# Side-chain swaps in a nanobody against a TPM domain-containing protein

The target was a TPM domain-containing protein from Pseudomonadota.

Target sequence: MAAGRLARTWSHLVNEARSVRRMFHDDLLARVEQAIGQGERAHSAELRIAIEASLPLREVWRGRTPRDRALEVFGAMRVWDTATNNGVLLYVLWADRAVEIVADRAAAEAIPQARWREVCERLAAAYRGGDFEQGTIAAIERIHRLLTEAFPSAEGGANELPDRPAIL

Starting nanobody, with both chains numbered sequentially: QVQLQESGGGLVQPGGSLRLSCAASGFTSGIAFQYWVRQAPEKGLEWVSTIILGSGRAYYKDSVKGRFTVSRDNAKNTLYLQMNSLKPEDAAQYYCAAVEGGGWGLNTYRGQGTQVTVSS

Structure prediction before any mutation:
């Protein structure tokens, strides 16, 4: 317990926002934004991405999970603010190499949890292998396929949420 | 079962103040965050404020920053919206919402609303 908590605390200490911004630089973020916007043309759901380097060390020591933080980010970024409750957040906590998807009620009811979990597992594996760009793009494409199956739209919906990834 | 009950609305003159309350009951999982939305006649729902229960951090629509304050009394499981310097454009039916975070999907609940009227 204490040894695992110390290792996690160290990882969060050394993973600074500046290093995440270097890995997810402006050109990459623009390509990700384009991929989000393009895929939304086939469905009426909304996808947001947030990437966070680390948590405050006090919260790490208290055992705050990536899921706990993803829920807060979902609220803070207003991913819930869609007309049909089909907003989806892809959240990355880099220090933990953790990937979480938080889906609003309509999306969660339409798409089984196991399919979302597979997306998260594949992306986390890509990040562990150092594949930041293509891993992220592939995850976005997989999410769009799921959303197109659940919420198909020939012209897409109104874009209710920003497409640009947030670096927290 | 799950209930959100708003109160504290009423008629006020421009520049006046009101404090809205939203009492929550019946939640089986913890509430992750709460928010206020409002609806004026012939308008859609408009976001006003959000509070994150874990961190206590609050967010506001630009037009209400500095005038409205959202807060929560965790012991009473009650959300508040203090509205100062009210303007005619703030007149609306105000709803509180709560998002329960215990399961895979998010359960969102919204109350019946309370009316705020601002007249000169």
């Amino acid at each position: 317990m204490a040894a695992g908590r110390l290792a996690r605390t160290w990882s969060h200490l050394v993973n600074e926002a500046r290093s995440v911004r270097r890995m997810f630089h402006d050109d990459l973020l623009a390509r990700v934004e384009q991929a989000i916007g393009q895929g939304e043309r086939a469905h009426s759901a909304e996808l947001r991405i947030a990437i966070e380097a680390s948590l405050p060390l006090r919260e790490v020591w208290r055992g705050r999970t990536p899921r706990d933080r993803a829920l807060e980010v979902f609220g803070a970024m207003r991913v819930w603010d869609t007309a049909t409750n089909n907003g989806v957040l892809l959240y990355v906590l880099w220090a933990d190499r953790a990937v979480e998807i938080v889906a609003d009620r309509a999306a969660a009811e339409a798409i089984p949890q196991a399919r979302w979990r597979e997306v998260c597992e594949r992306l986390a594996a890509a990040y562990r292998g150092g594949d930041f760009e293509q891993g992220t793009i592939a995850a976005i494409e997989r999410i769009h396929r799921l959303l197109t199956e659940a919420f198909p739209s020939a012209e897409g919906g109104a874009n209710e949420l920003p497409d640009r990834p947030a670096i927290l | 079962q799950v209930q959100l009950q708003e109160s504290g609305g009423g008629l006020v003159q421009p520049g006046g103040s009101l404090r809205l309350s939203c009492a929550a009951s019946g939640f089986t999982s913890g509430i992750a965050f709460q928010y206020w939305v409002r609806q004026a006649p012939e308008k859609g729902l408009e976001w006003v404020s959000t509070i994150i229960l874990g961190s206590g951090r609050a967010y506001y629509k630009d037009s209400v920053k500095g005038r409205f304050t959202v807060s929560r009394d965790n012991a009473k499981n009650t959300l508040y919206l203090q509205m100062n310097s009210l303007k005619p454009e703030d007149a609306a039916q105000y709803y509180c919402a709560a998002v329960e975070g215990g399961g895979w999907g998010l359960n969102t609940y919204r109350g019946q609303g309370t009316q705020v009227t601002v007249s000169s």

All structures and binding effects described here were computed, and none was measured.

## Round 1: Y35T

Y35T likely made a far poorer binder than the starting design, our initial reference. The binder's Tyr35, in CDR1, had rested against the target's Trp80, and with threonine the complex could not be modelled reliably. A short, branched side chain presumably could not reproduce tyrosine's fit against the indole.

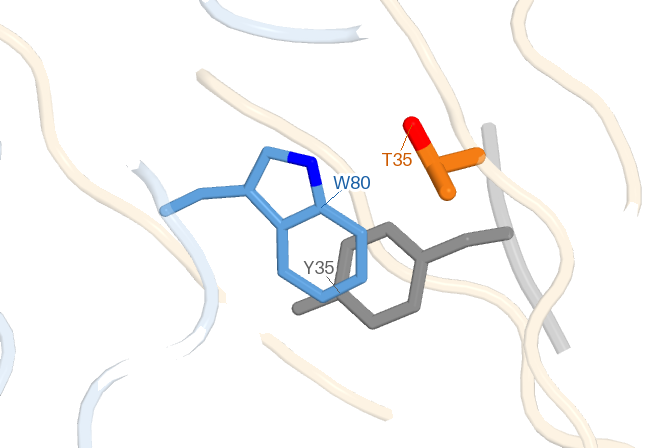
Y35T beside the target's Trp80, with the old side chain gray, the new one orange and the target blue. Only one of the repeated predictions is pictured each time, with dashes for its possible hydrogen bonds; the discussion ignores those that don't recur across predictions.

## Round 2: F33K+G103D+L106F

It seemed that F33K+G103D+L106F left predicted affinity much lower. The binder's Phe33, in CDR1, had lain against the target's Phe74, Gly75 and Trp80. In CDR3, Gly103 had grazed the target's Arg67, while Leu106 met its Leu71, Phe74 and Val102. The variant had no dependable pose. Burying lysine among aromatic rings may have been costly, but the three swaps could not be separated.

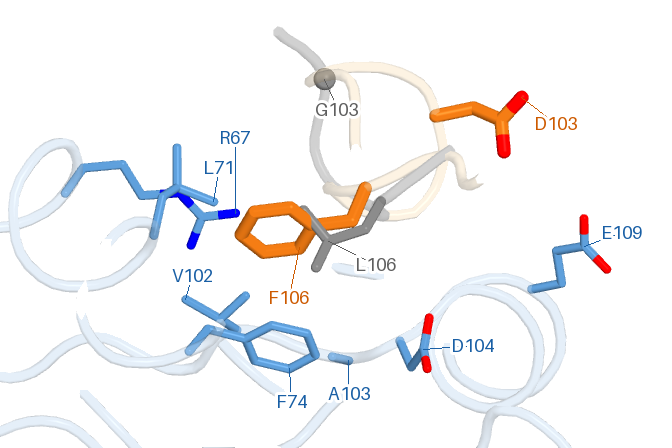
L106F and G103D laid onto the reference pose, near the target's Arg67, Leu71, Phe74 and Val102.

## Round 3: Y35F

For Y35F, the verdict was a large predicted loss. Phenylalanine kept the ring that had met the target's Trp80 and lacked only the hydroxyl, yet the nanobody could no longer be placed with confidence. That suggested a role for the hydroxyl, although the contacts with the target did not reveal one.

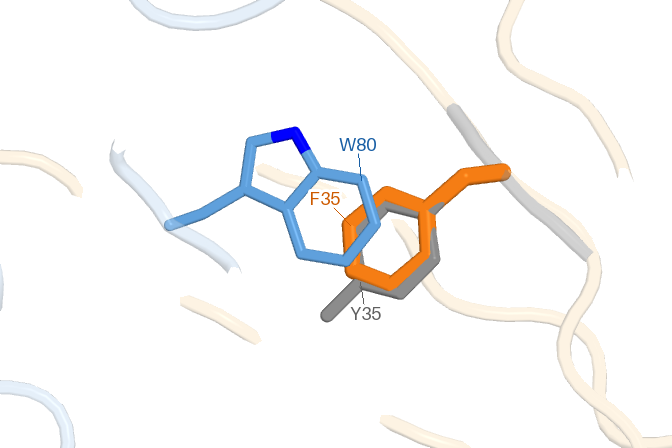
Y35F laid onto the reference pose, beside the target's Trp80.

## Round 4: I52F+L106V+T108N

With I52F+L106V+T108N, the binder was predicted to be about on par with the reference, which stayed unchanged. In CDR2, Phe52 kept isoleucine's contacts with the target's Glu72 and Gly75 and added Ala76, which the binder's Tyr59 gave up.

The binder's Val106 held on to target Phe74, traded Leu71 and Val102 for Asp104, and formed main-chain hydrogen bonds with target Ala103 and Arg105. The binder's Trp104 picked up target Ile101, whereas its Asn108 only skimmed the surface around target Trp80 and Asp104. Gains and losses may have cancelled.

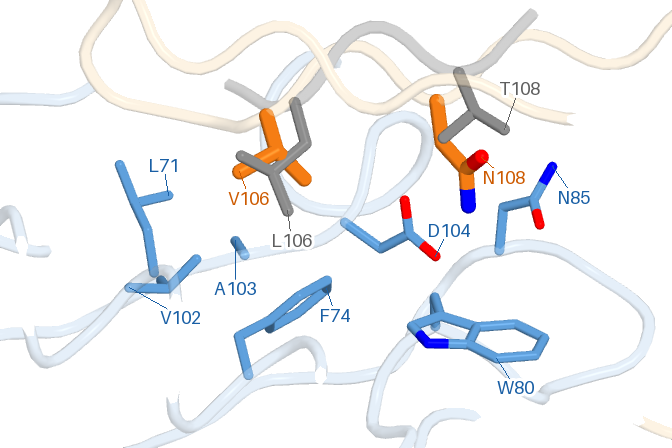
L106V and T108N among the target's Phe74, Trp80, Val102, Ala103 and Asp104.

## Round 5: Y59T

Y59T appeared to lower computed affinity sharply. The binder's Tyr59, in CDR2, had covered Ala76 on a target helix, and the threonine variant found no convincing orientation. Alanine offers only a methyl group, so the binder may have needed a long, broad side chain to reach it.

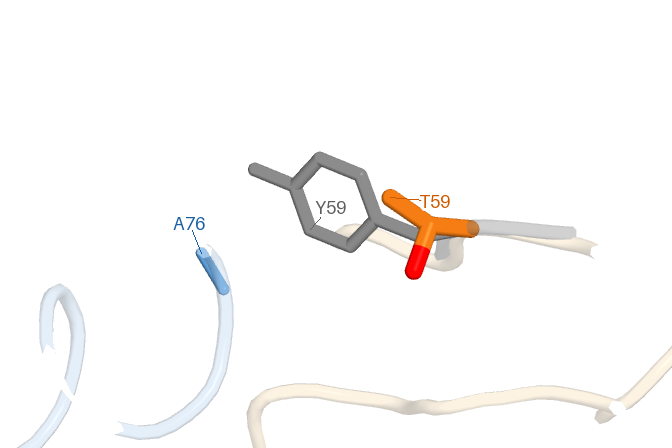
Y59T next to the target's Ala76.

## Round 6: T108H

The prediction for T108H came back as a large gain, and this design became the reference. The binder's Thr108, in CDR3, had made only glancing contact with the target's Asp104 and Arg105. Histidine settled against target Trp80 and hydrogen-bonded to Asp104. An imidazole probably suited this spot because it offered both a flat face for the indole and a polar nitrogen for the acidic residue.

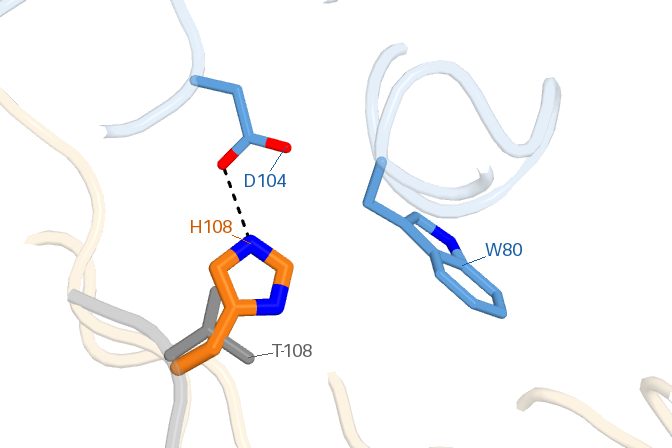
T108H with the target's Trp80 and Asp104.

## Round 7: S55Y+G105W+N107D

S55Y+G105W+N107D likely gave a poorer binder than the new His108 reference. All three original residues had been marginal to the interface. Now Tyr55 in CDR2 lay against the target's Pro56, Glu59 and Arg69. In CDR3, Trp105 met the target's Arg105 and Glu109, and Asp107 formed a salt bridge with that same Arg105.

These added contacts did not explain the decline. Losing a flexible glycine or stripping water from charged groups might have outweighed them.

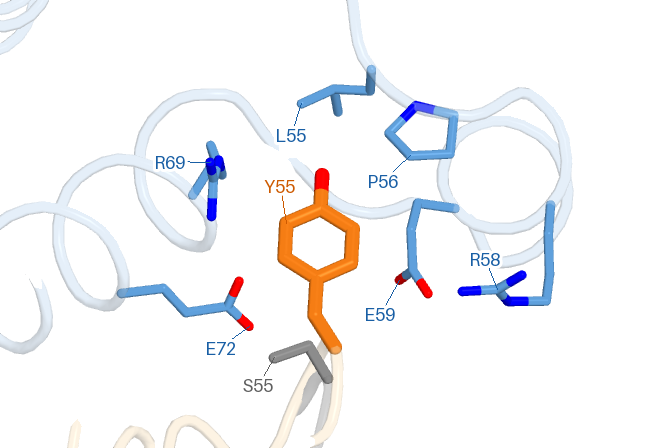
S55Y near the target's Pro56, Glu59, Arg69 and Glu72.

## Round 8: Y35L

Y35L seemed to leave modelled affinity far lower. Leucine still touched the target's Trp80, so hydrophobic contact alone was apparently no substitute for tyrosine. Elsewhere, the binder's Arg57 gained a salt bridge to target Glu72 but also approached the like-charged target Arg69, which may have offset that attraction.

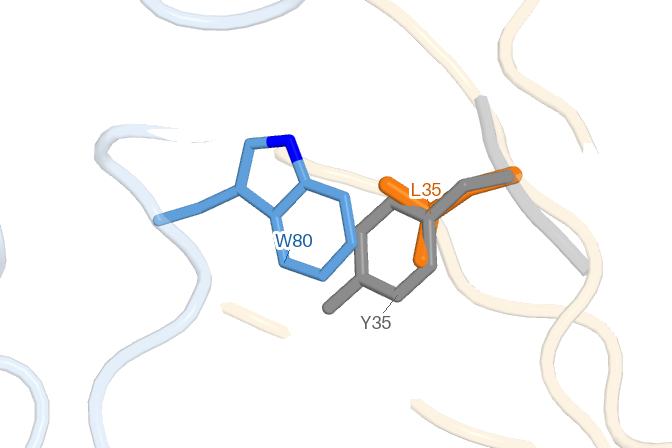
Y35L against the target's Trp80.

## Round 9: F33E

On F33E, the computed verdict was a heavy loss. The binder gave up the ring that had covered the target's Phe74, Gly75 and Trp80, and no trustworthy pose remained. Glycine leaves room for a flat side chain to lie close to a helix. A carboxylate probably fitted that largely nonpolar patch badly and was costly to remove from water.

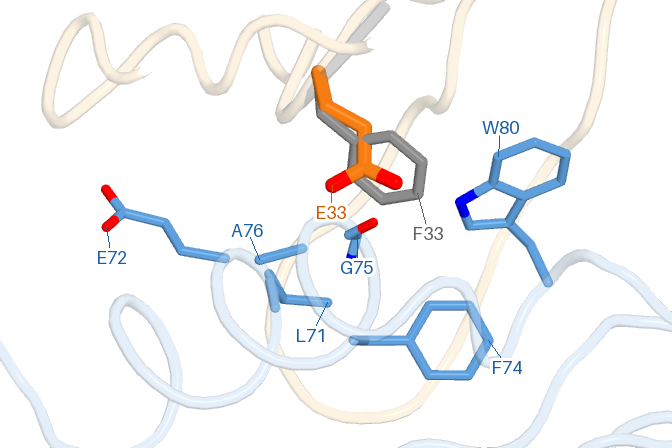
F33E laid onto the reference pose, by the target's Phe74, Gly75 and Trp80.

## Round 10: Y35W

The Y35W binder was predicted to be far weaker than the reference. Where tyrosine had met the target's Trp80, tryptophan left the docking uncertain. Threonine, phenylalanine, leucine and tryptophan had now all fared badly, suggesting that this position needed tyrosine's particular combination of ring size and hydroxyl.

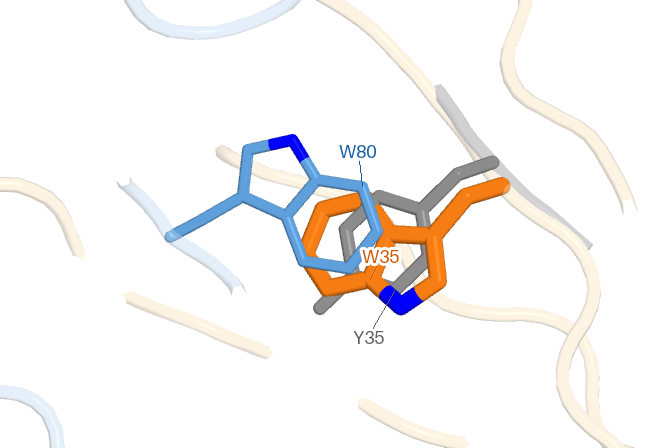
Y35W alongside the target's Trp80.

## Round 11: I52L+G101P+H108D

It appeared that I52L+G101P+H108D cut expected affinity severely. In the reference, the binder's Ile52 had contacted target Glu72, Gly75 and Ala76, its Gly101 had brushed target Leu71, and its His108 had engaged target Trp80 and Asp104. The variant yielded no reliable complex. The new aspartate might have repelled target Asp104, and proline might have strained CDR3, but no single swap could be blamed.

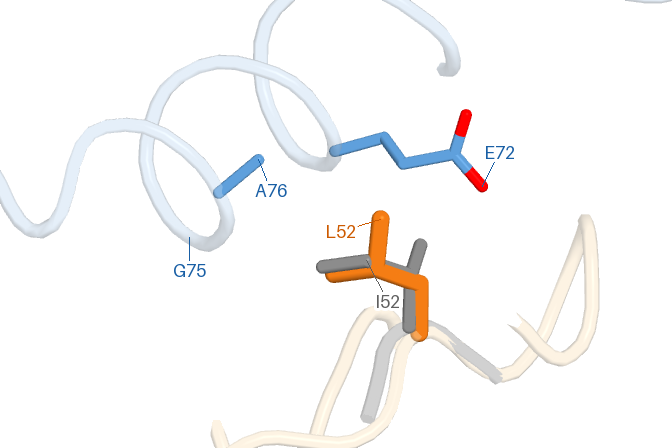
I52L by the target's Glu72, Gly75 and Ala76.

## Round 12: H108N

H108N registered as a large predicted loss. Asparagine only grazed the target's Trp80 and Arg105, giving up both histidine's packing and its hydrogen bond to target Asp104. The binder's Arg57 also came near target Arg69 again. Together with round 6, this suggested that polarity alone was insufficient at binder position 108, and that histidine's ring and reach mattered.

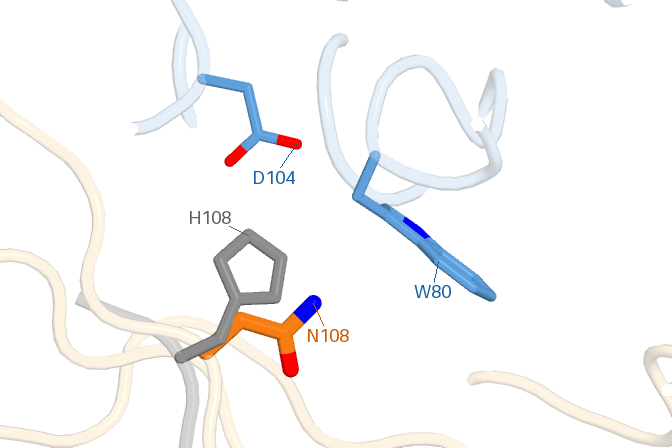
H108N near the target's Trp80 and Asp104.

## Round 13: F33V+Y59I+W104N

F33V+Y59I+W104N likely produced a much poorer binder than the reference. Trp104 in CDR3 had nestled against the target's Ala108, Gln113 and Trp116 and hydrogen-bonded to the backbone of that alanine. It was removed along with the binder rings facing target Phe74 and Ala76, and no credible pose emerged. The loss of so much aromatic surface was a plausible cause, though each swap's share was unknown.

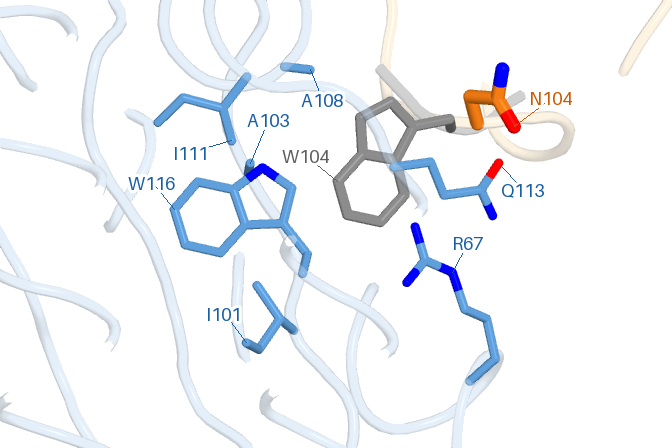
W104N laid onto the reference pose, near the target's Ala108, Gln113 and Trp116.

## Round 14: F33M+G101I+W104M

F33M+G101I+W104M seemed to push predicted affinity far down. The new side chains were all hydrophobic, yet the nanobody's placement was unresolved. Flexible methionines may have been poor stand-ins for the rigid rings against the target's Phe74 and Trp116. Alternatively, isoleucine may have crowded CDR3 where glycine had just reached target Leu71.

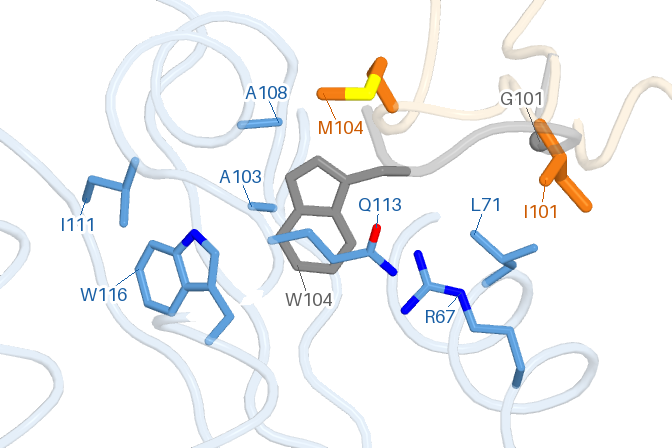
W104M and G101I laid onto the reference pose, with the target's Arg67, Leu71, Gln113 and Trp116.

## Round 15: S55T+L106V+N107T

For S55T+L106V+N107T, the verdict was a predicted gain, and all three swaps joined His108 in the reference. The binder's Thr55 remained at the fringe of target Glu72, and its Thr107 made no lasting contact. Its Val106 kept target Phe74, exchanged Val102 for Asp104, and formed a main-chain hydrogen bond with Ala103 in a target strand.

Nearby, the binder's Trp104 left target Ala108, reached Ile101 and made its own main-chain bond to Ala103. The binder's Gly103 gained a backbone hydrogen bond to target Arg67. Valine and threonine favor extended backbones and may have helped CDR3 pair with the strand. Still, L106V had also been part of the neutral round 4 and was never tested alone.

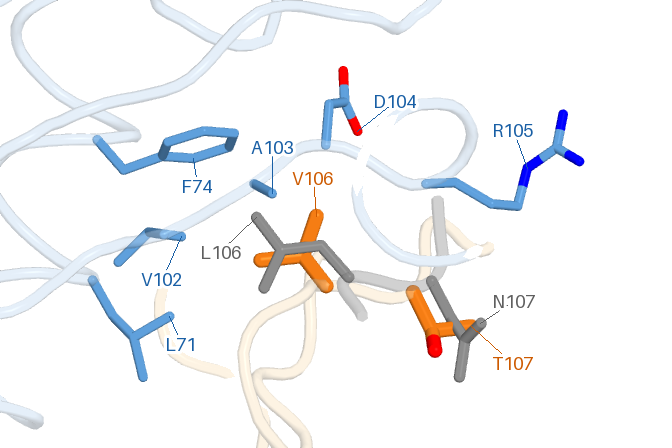
L106V and N107T with the target's Phe74, Val102, Ala103, Asp104 and Arg105.

## Round 16: I52V

With I52V, the binder was expected to be weaker than the reference, and the swap was not kept. Valine, one carbon smaller, retained the target's Glu72 but lost Gly75 and Ala76, probably leaving the helix less well covered. The binder's Arg57 gained a salt bridge to target Glu59 while again nearing the positive charge of target Arg69.

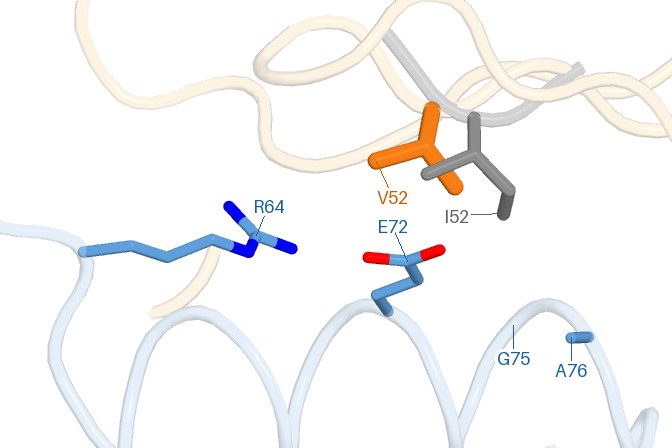
I52V beside the target's Glu72, Gly75 and Ala76.

## The final design: S55T+L106V+N107T+T108H

The best design came from round 15 and was predicted to bind far better than the start, with a confidently modelled interface.

Final sequence: QVQLQESGGGLVQPGGSLRLSCAASGFTSGIAFQYWVRQAPEKGLEWVSTIILGTGRAYYKDSVKGRFTVSRDNAKNTLYLQMNSLKPEDAAQYYCAAVEGGGWGVTHYRGQGTQVTVSS

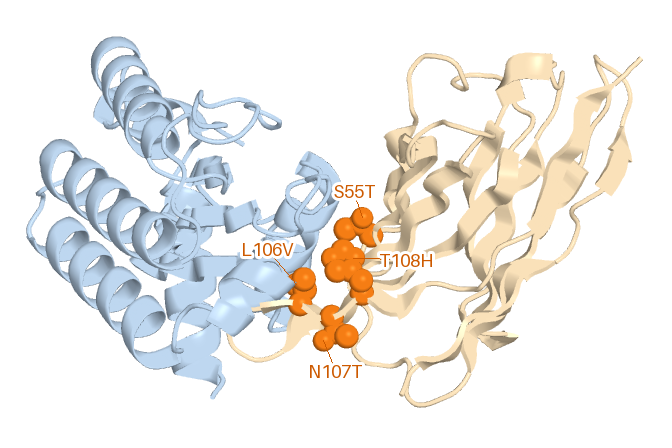
The whole final complex, with the target pale blue, the binder pale orange and side chains that differ from the start as orange spheres.

## What this target wants from a binder

The predictions favored aromatic cover around the target's Trp80, supplied by the binder's Phe33, Tyr35, His108 and framework Trp47, the last of which was never varied. Binder position 35 accepted none of the alternatives to tyrosine. At 108, histidine combined ring packing with a hydrogen bond to target Asp104 and gave the only gain traceable to a single swap. Along the target helix from Glu72 to Ala76, the binder's Ile52 and Tyr59 did better than smaller replacements.

In CDR3, the favored model placed Trp104 against the target's Ile101, Gln113, Trp116, Arg117 and Cys120, and Val106 against its Phe74 and Asp104. The loop's backbone hydrogen-bonded to target Ala103 and Arg67. The case for a large aromatic at binder position 104 and a compact, branched residue at 106 rested on contacts and combined swaps only.

The predictions argued against a charge at binder position 33, a small polar residue at 108, and trimming 52 or 59. Nor did they favor added contact for its own sake, since the variant with extra bulk and charge at the interface margin touched more of the target and still fared worse.